Target, an HMA domain-containing protein from the Asgard group: MTKKIQLEISGMSCNGCAASIGRALNQLEGIKEAEASYPKGSVTITFNEKTVSKEKIIETIEGLGYGVKRRNNLLRR

Starting antibody Fv, heavy (HC) and light (LC) variable domains: VH: QVQLVQSGAEVKKPGSSVKVSCKASGGTIKVKVYSWVRQAPGQGLEWMGRILVVAGFPNYAQKFQGRVTITADESTSTAYMELSSLRSEDTAVYYCASHLVGGGRGGVILAIWGQGTMVTVSS VL: DIQMTQSPSSLSASVGDRVTITCRASQGISSYLAWYQQKPGKAPKLLIYDASTLYTGVPSRFSGSGSGTDFTFTISSLQPEDIATYYCQQGRSLPATFGGGTKVEIK

Predicted structure:
Amino acid sequence: MTKKIQLEISGMSCNGCAASIGRALNQLEGIKEAEASYPKGSVTITFNEKTVSKEKIIETIEGLGYGVKRRNNLLRR
Amino acid sequence: QVQLVQSGAEVKKPGSSVKVSCKASGGTIKVKVYSWVRQAPGQGLEWMGRILVVAGFPNYAQKFQGRVTITADESTSTAYMELSSLRSEDTAVYYCASHLVGGGRGGVILAIWGQGTMVTVSS
Amino acid sequence: DIQMTQSPSSLSASVGDRVTITCRASQGISSYLAWYQQKPGKAPKLLIYDASTLYTGVPSRFSGSGSGTDFTFTISSLQPEDIATYYCQQGRSLPATFGGGTKVEIK
């Protein structure tokens, strides 16, 4: 039931931004580990799929005001 | 466009609690983040806290930690702010606001505001 | 907490004047600054975010600039409907914090 994903994040402008994302995600029930990297512009999340969805993870990041690269936006917009 | 409609004015005694509601309506995009901001008569604006609706956990300004509870009900598109142990200095207009999200910069940007709820605390 | 110092606290100008309001953060906030207009008895209204980006529907006579700690809000040609109190707000760090406000009046 444990899954590991990496999400590409836009708007992460410093290590403090990365820390904020990590703190918010690690407060969610079902997150085993979340680590954001400002140099990479990404976050890596290990989570229990029964407890938390990928959608909830993405919406949490977006609620902090950051963008998450999901799909080719040219086809969707 | 999304509109935020707040519950009506309240008169409270010191030591009691108040719970203000903020209902989002209109528009096709659900509100993802609410903040609460208050303004005492003749004074400036003071941010109290926010809630990330889907995550279900709030962040509070330290000044209000322990007295404020911010919640959201996603099914009714309604956010709530409860302030306990009221004192006369809590007399203010309380606003909810929805954040401008997306665009990829992060941060607090308060795009849509409710009409405000006057809370008067007096003996 | 990041303190926001806004000046002046009030000003009076003629219709058509260029009006400038400044805002200083106690520590760097990059460009995480918004400007709001509030008329008496009304909720604040977002004018500018990210220091210089006009919010949708906001007239082009309003502008903002700055980065780091020093920010400026300008009304290029003051109109009668611009009588209001203006607030800056940093949104980089929680708690979000506002400047003390600038009351703008017509002479």
């Amino acid at each position: 039931m444990t899954k590991k994903i990496q999400l590409e994040i836009s708007g992460m402008s410093c290590n403090g931004c990365a820390a904020s994302i990590g703190r918010a995600l690690n407060q969610l029930e079902g997150i085993k580990e979340a680590e954001a990297s400002y140099p990479k512009g990404s976050v890596t999340i290990t989570f229990n799929e029964k407890t938390v969805s990928k959608e909830k993870i993405i919406e949490t990041i977006e609620g902090l005001g950051y963008g998450v690269k999901r799909r080719n936006n040219l086809l969707r917009r | 466009q999304v509109q935020l409609v707040q519950s009506g004015a309240e008169v409270k005694k010191p030591g009691s609690s108040v719970k203000v509601s903020c209902k989002a309506s209109g528009g096709t995009i659900k509100v993802k983040v609410y903040s609460w901001v208050r303004q005492a008569p003749g004074q400036g604006l003071e941010w109290m806290g926010r809630i990330l609706v889907v995550a279900g956990f709030p962040n509070y300004a330290q000044k209000f930690q322990g007295r404020v509870t911010i919640t959201a009900d996603e099914s009714t598109s309604t956010a709530y702010m409860e302030l306990s142990s009221l004192r006369s200095e809590d007399t203010a207009v309380y606003y909810c606001a929805s954040h401008l999200v997306g665009g990829g910069r992060g941060g607090v940007i308060l795009a849509i505001w409710g009409q405000g709820t006057m809370v008067t605390v007096s003996s | 907490d990041i303190q926001m110092t806004q000046s002046p606290s009030s000003l009076s100008a003629s219709v058509g004047d260029r009006v400038t309001i400044t805002c200083r953060a106690s520590q760097g906030i990059s460009s995480y600054l918004a400007w709001y207009q509030q008329k008496p008895g009304k909720a604040p209204k977002l004018l500018i975010y990210d220091a210089s980006t006009l919010y949708t529907g906001v007239p082009s006579r309003f502008s903002g600039s700055g980065s780091g700690t020093d920010f400026t809000f300008t009304i290029s040609s003051l109109q009668p409907e611009d009588i209001a109190t203006y607030y800056c707000q940093q949104g980089r760090s929680l708690p979000a914090t506002f400047g003390g406000g600038t009351k703008v009046e017509i002479k």

The site spanned a helical face of the target and adjoining loops and strands. Initially, HC CDR-H2 lay against the helices, CDR-H3 made backbone hydrogen bonds with target Gly11, Leu64 and Gly65, and HC Lys32 formed a salt bridge with target Glu62. Below, residues without an HC or LC prefix belong to the target, and numbering is sequential along each chain.

All structures and binding effects here were computed, and experiments might show something different. Each design was made from, and compared with, the best one so far, called the incumbent.

## Design 1: HC 107

HC p.Gly107Asp was predicted to be deleterious. The CDR-H3 glycine had made a backbone hydrogen bond with Leu64, whereas the aspartate variant could not be placed reliably on the target. A carboxylate may have been unwelcome so near the target's backbone carbonyls.

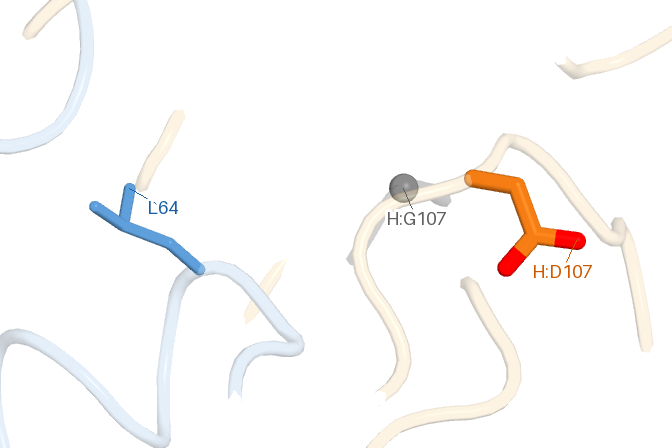
HC p.Gly107Asp beside Leu64, with the old side chain gray, the new one orange and target residues blue. Only one of the repeated predictions is pictured each time, with dashes for its possible hydrogen bonds; the discussion ignores those that don't recur across predictions.

## Design 2: HC 52, 57 and 107

HC p.Leu52Val + p.Phe57Tyr + p.Gly107Gln came out ahead in the prediction and became the incumbent. In a shifted pose, HC Val52 still rested on Gly63 and Leu64, while HC Tyr57 kept Ala24 and Gln27 and exchanged Leu28 for Arg23 and Leu64. HC Gln107 gave up the backbone bond and only grazed the target.

HC Arg50 now packed against Leu64 and hydrogen-bonded to its backbone, and HC Val54 reached Thr60. The Glu62 salt bridge was lost, as were hydrogen bonds from HC Val54 to Lys56 and LC Tyr32 to Ser13. No single substitution could be credited.

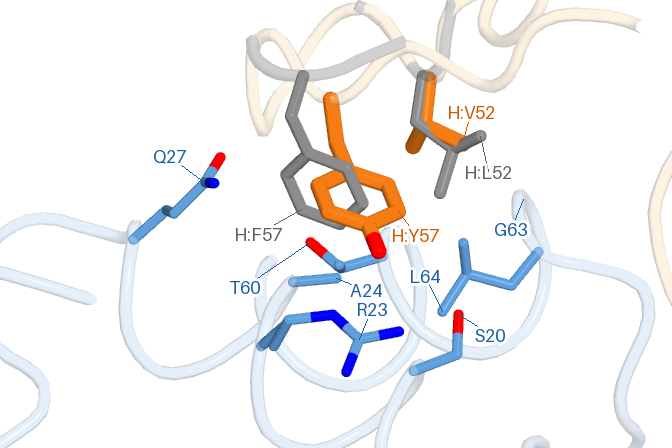
HC p.Leu52Val + p.Phe57Tyr near Arg23, Ala24, Gln27, Gly63 and Leu64, with the old binder superposed on the new pose.

## Design 3: HC 32, 33 and 57

With HC p.Lys32Asn + p.Val33Leu + p.Tyr57Asn, predicted binding was much weaker. The original side chains had touched Glu59, Gly63 and the patch around Ala24, respectively, and no dependable pose remained. Asparagine probably covered that patch less well than an aromatic ring, although any of the substitutions could have contributed.

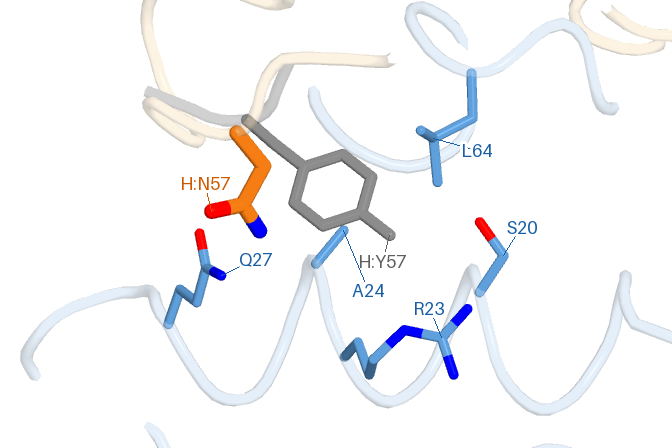
HC p.Tyr57Asn near Arg23, Ala24, Gln27 and Leu64, superposed on the earlier pose.

## Design 4: HC 106

HC p.Gly106Leu fell far behind in the prediction. The glycine's backbone had hydrogen-bonded to that of Gly65, but leucine left the binding mode uncertain. With HC Gln107 next door, the loop may have been unable to accommodate another side chain.

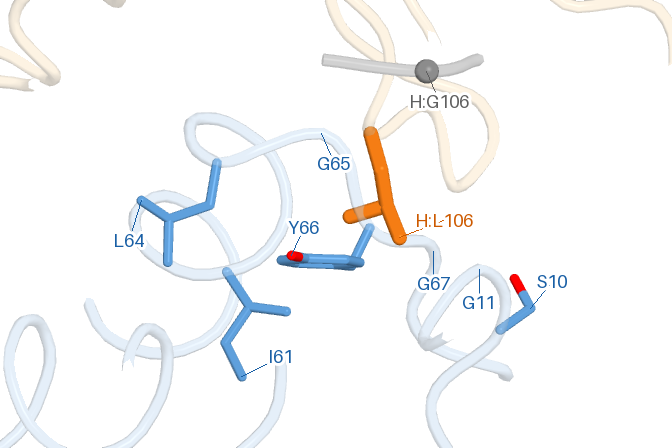
HC p.Gly106Leu near Gly65 and Tyr66, superposed on the earlier pose.

## Design 5: HC 33

HC p.Val33Thr was predicted to bind much better and became the incumbent. In CDR-H1, valine had simply packed against Gly63, whereas threonine hydrogen-bonded to its backbone. The two side chains are similar in shape, so the hydroxyl probably satisfied an exposed backbone group without requiring extra room.

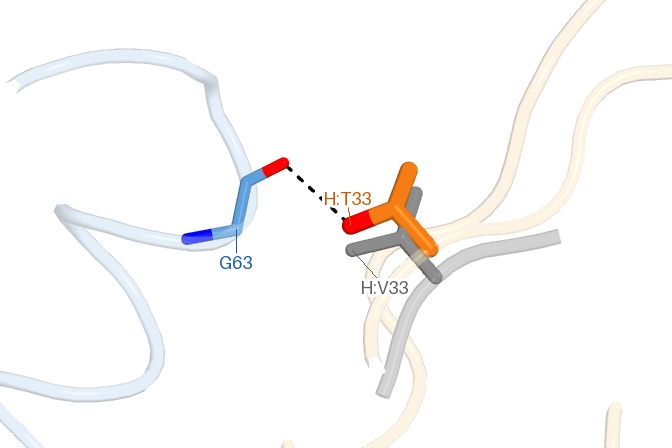
HC p.Val33Thr beside Gly63.

## Design 6: HC 54

HC p.Val54Ile was predicted to be strongly deleterious. Valine had packed against Lys56, Glu59 and Thr60. Isoleucine lost Thr60, and HC Arg50 no longer packed against Leu64. The fit was apparently close enough for one extra carbon to unsettle CDR-H2.

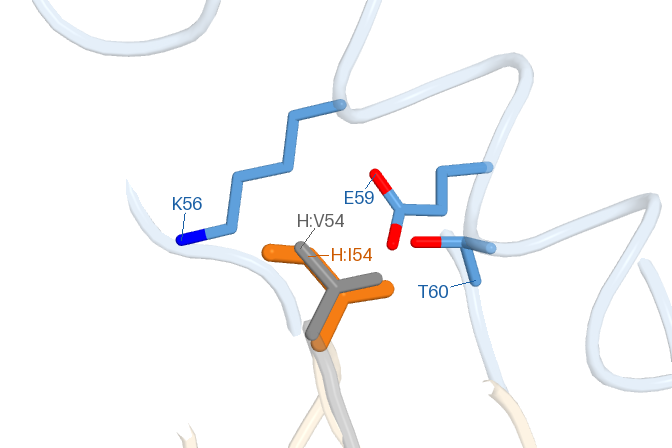
HC p.Val54Ile among Lys56, Glu59 and Thr60.

## Design 7: HC 57 and 102, LC 92

Predicted binding was far weaker for HC p.Tyr57Leu + p.Gly102Leu + LC p.Arg92Trp. The pose moved, and HC Leu57 reached Gln27 and Leu28 but not Arg23, Ala24 or Leu64. HC Leu102 found no lasting contact, while LC Trp92 packed against Cys14. New hydrogen bonds to Gly65 and Ser13 apparently did not offset the CDR-H2 losses, which included HC Arg50 packing on Leu64 and the HC Ala55 backbone bond to Gln27.

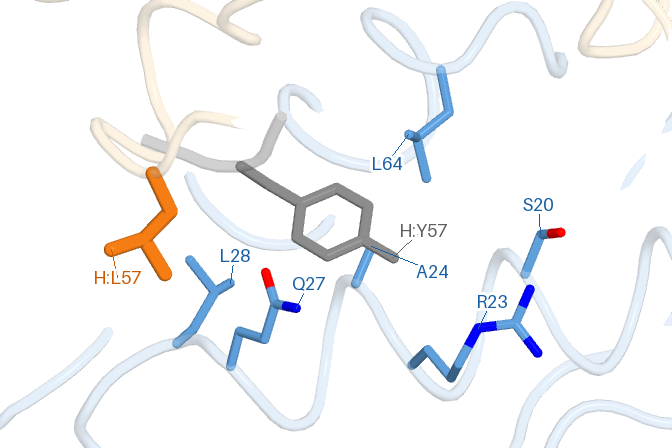
HC p.Tyr57Leu near Arg23, Ala24, Gln27, Leu28 and Leu64.

## Design 8: HC 33, 57 and 103

HC p.Thr33Val + p.Tyr57Phe + p.Gly103Arg was predicted to bind much worse, and no convincing complex emerged. It removed the hydroxyl bonded to Gly63, removed another from the ring beside Arg23, and added bulk where glycine had skimmed Ser10 and Gly67. The first change reversed a known predicted gain, but both restored residues had allowed a pose before, so the arginine may also have mattered.

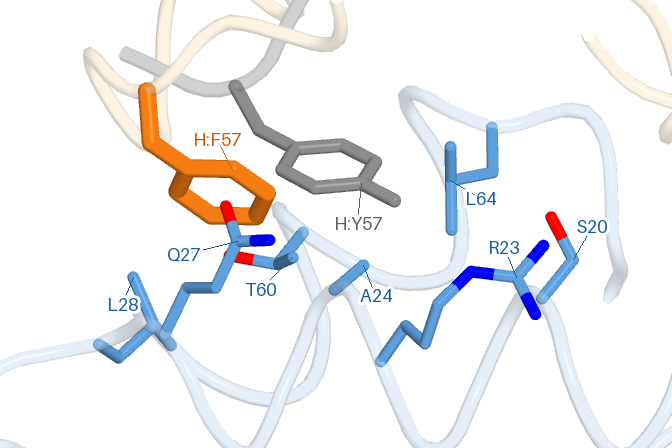
HC p.Tyr57Phe near Arg23, Ala24, Gln27 and Leu64.

## Design 9: HC 32

HC p.Lys32Val was predicted to be neutral and was not kept. Lysine had by now only brushed Glu59 and Glu62, so its charge probably contributed little. Valine packed against Glu59 and HC Val101 gained Glu62, but HC Ala55 lost its contacts with Gln27 and Thr60.

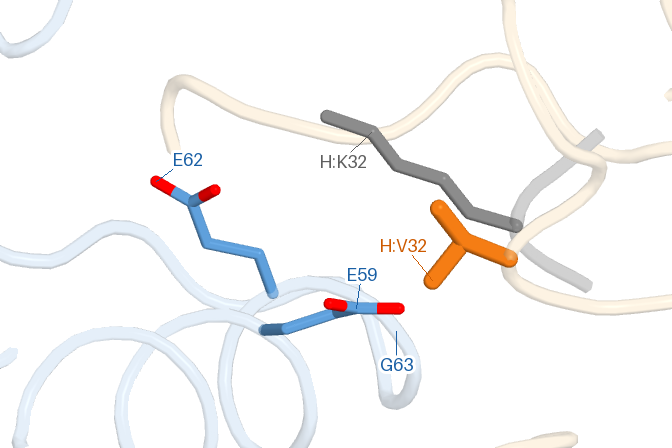
HC p.Lys32Val near Glu59, Glu62 and Gly63.

## Design 10: HC 106

HC p.Gly106Leu, now combined with the incumbent's HC Thr33, came out far behind in the prediction. Although the glycine had made only glancing contact with Gly65, replacing it again left no reliable pose. This suggested a problem of loop shape, still alongside HC Gln107, more than a lost contact.

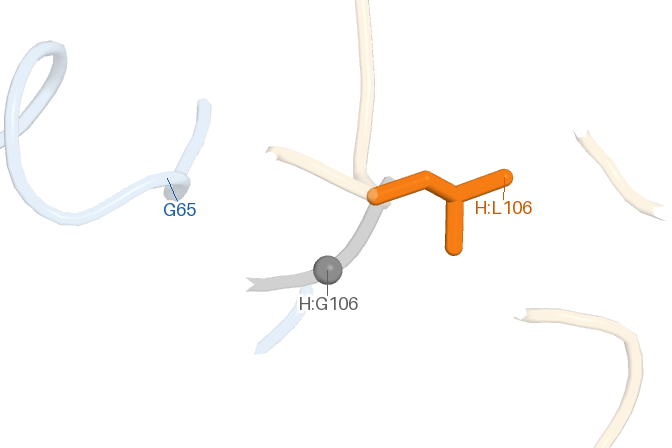
HC p.Gly106Leu beside Gly65.

## Design 11: HC 33, 50 and 55

For HC p.Thr33Asn + p.Arg50Ala + p.Ala55Pro, predicted binding was much weaker, with no settled pose. The replaced residues had hydrogen-bonded to Gly63, Leu64 and Gln27, respectively. Asparagine alters the bonding geometry, alanine has no side-chain donor, and proline lacks a backbone NH, so each was a plausible cause.

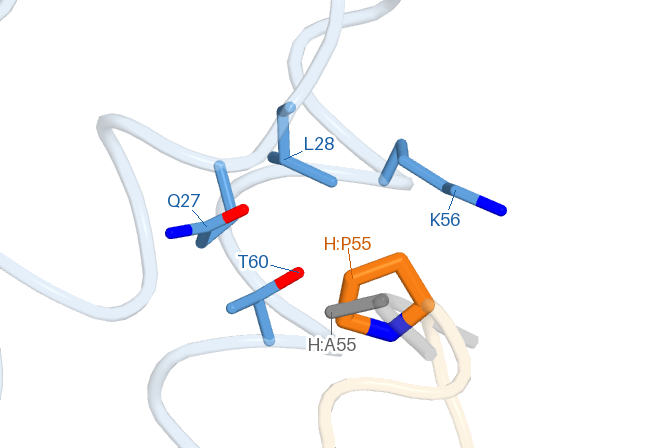
HC p.Ala55Pro near Gln27, Leu28, Lys56 and Thr60.

## Design 12: HC 104

HC p.Gly104Thr left predicted binding essentially unchanged, and the incumbent stayed. Glycine had lain loosely along the target near Gly11 and Gly65. Threonine hydrogen-bonded to the Gly65 backbone, and HC Arg105 gained a backbone bond there and packing against Gly11. However, HC Arg50 and HC Tyr57 both stopped packing against Leu64, which may have cancelled the benefit.

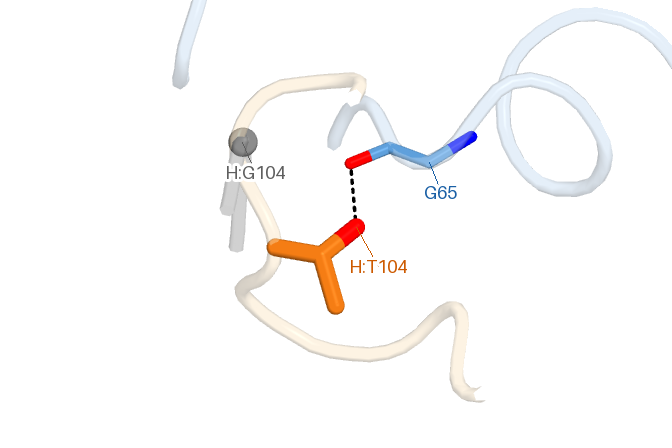
HC p.Gly104Thr beside Gly65, with the old binder superposed on the new pose.

## Design 13: HC 32, 106 and 107

HC p.Lys32Val + p.Gly106Leu + p.Gln107Gly was predicted to be beneficial and became the incumbent. HC Leu106 took over packing against Tyr66 from HC Gln107, while the restored HC Gly107 made a backbone hydrogen bond with Gly65. HC Val32 and HC Lys30 packed against Glu59, HC Thr33 against Gly63, and HC Val101 against Glu62, although HC Ala55 lost Gln27 and Thr60.

The valine had been neutral alone, and the leucine had twice been strongly deleterious in the prediction. Plausibly, the neighbouring glycine supplied the room or flexibility that leucine needed, though that pair was never tested by itself.

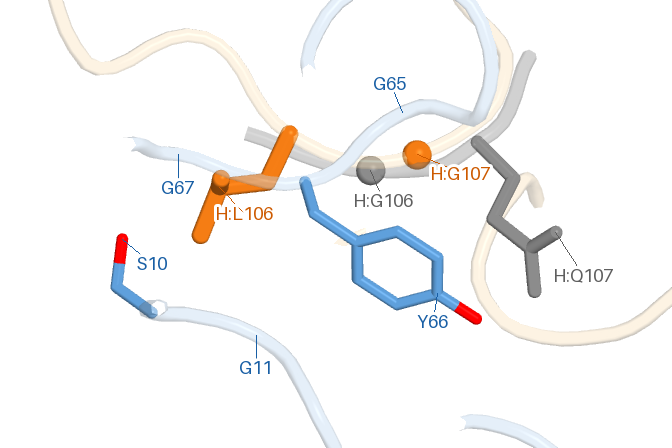
HC p.Gly106Leu + p.Gln107Gly near Gly65 and Tyr66, with the old binder superposed on the new pose.

## Design 14: HC 33 and 106, LC 32

HC p.Thr33Gly + p.Leu106Glu + LC p.Tyr32Gln came out far behind in the prediction and could not be positioned with confidence. It deleted the side chain bonded to Gly63 and put a charge where leucine had met Tyr66. These changes seemed likelier causes than the loss of LC Tyr32, which had scarcely reached Gly11.

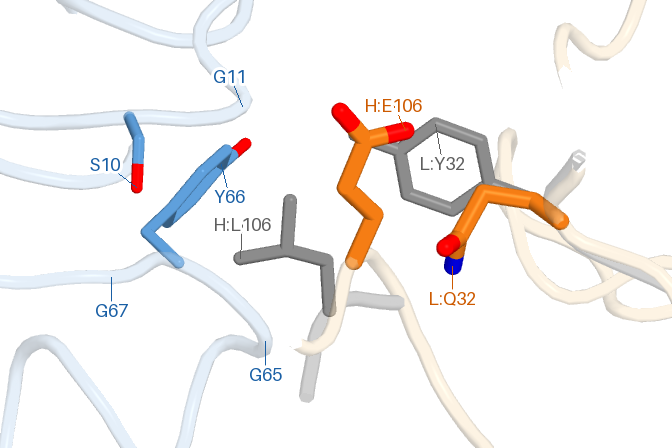
HC p.Leu106Glu + LC p.Tyr32Gln near Gly11, Gly65 and Tyr66, superposed on the earlier pose.

## Design 15: HC 30, 50 and 57

HC p.Lys30Arg + p.Arg50Lys + p.Tyr57Trp was predicted to bind far worse and yielded no trustworthy pose. HC Lys30 had formed a salt bridge with Glu59, HC Arg50 had bonded to the Leu64 backbone, and HC Tyr57 had covered the patch beside it. Each substitution preserved charge or aromaticity, suggesting that exact shape mattered at one or more of these positions.

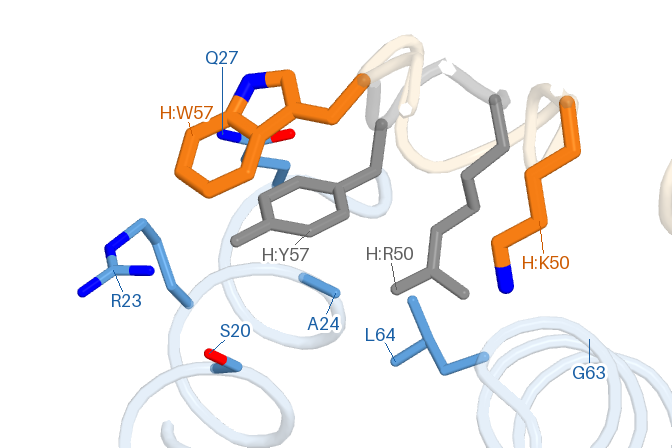
HC p.Arg50Lys + p.Tyr57Trp near Arg23, Gln27, Gly63 and Leu64.

## Design 16: HC 54 and 101, LC 92

HC p.Val54Thr + p.Val101Lys + LC p.Arg92Thr was strongly deleterious in the prediction. HC Thr54 hydrogen-bonded to Thr60 and kept Lys56 but stopped packing against Leu28 and Glu59. HC Lys101 lost the valine's contact with Glu62 without forming a salt bridge, and LC Thr92 lost a marginal contact with Ser13. HC Lys30 also ceased packing against Glu59. Lost packing apparently outweighed both the new bond and the easing of a close approach between negatively charged HC Glu74 and Glu59.

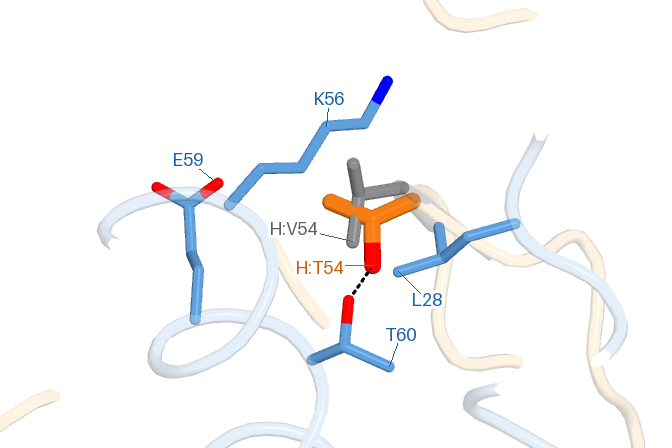
HC p.Val54Thr among Leu28, Lys56, Glu59 and Thr60.

## What the predictions favored

The best overall was design 13: VH: QVQLVQSGAEVKKPGSSVKVSCKASGGTIKVVTYSWVRQAPGQGLEWMGRIVVVAGYPNYAQKFQGRVTITADESTSTAYMELSSLRSEDTAVYYCASHLVGGGRLGVILAIWGQGTMVTVSS VL: DIQMTQSPSSLSASVGDRVTITCRASQGISSYLAWYQQKPGKAPKLLIYDASTLYTGVPSRFSGSGSGTDFTFTISSLQPEDIATYYCQQGRSLPATFGGGTKVEIK

It carried HC p.Lys32Val + p.Val33Thr + p.Leu52Val + p.Phe57Tyr + p.Gly106Leu, had a confidently modelled interface, and was predicted to bind far better than the starting antibody.

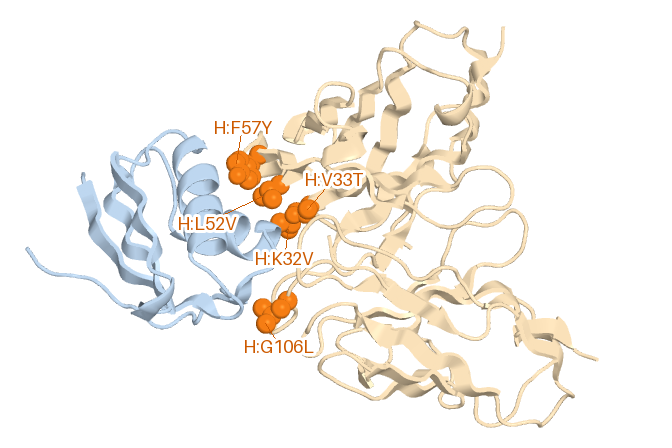
The final complex, with the target pale blue, the binder pale orange and side chains differing from the start as orange spheres.

The predictions favored a heavy-chain interface centred on the target backbone from Gly63 to Gly65. The clearest preference was for a small hydroxyl-bearing side chain, HC Thr33, at Gly63. HC Arg50 supplied a long donor for the Leu64 backbone, and HC Gly107 paired with Gly65.

Around these bonds, the favored design placed compact valines at HC 52 and HC 54 against the helical face, and an aromatic tyrosine at HC 57 across Arg23, Ala24, Gln27 and Leu64. Hydrophobic HC Leu106 covered Tyr66, but was favored only with glycine following it. At the acidic edge, HC Lys30 paired with Glu59, while HC Val32 and HC Val101 provided packing.

The predictions argued against extra bulk at HC 54, aspartate at HC 107, and leucine at HC 106 beside HC Gln107. Less directly, since the substitutions came in groups, they disfavored replacing HC Arg50 or HC Tyr57, and trading close packing around Leu64 for contacts elsewhere.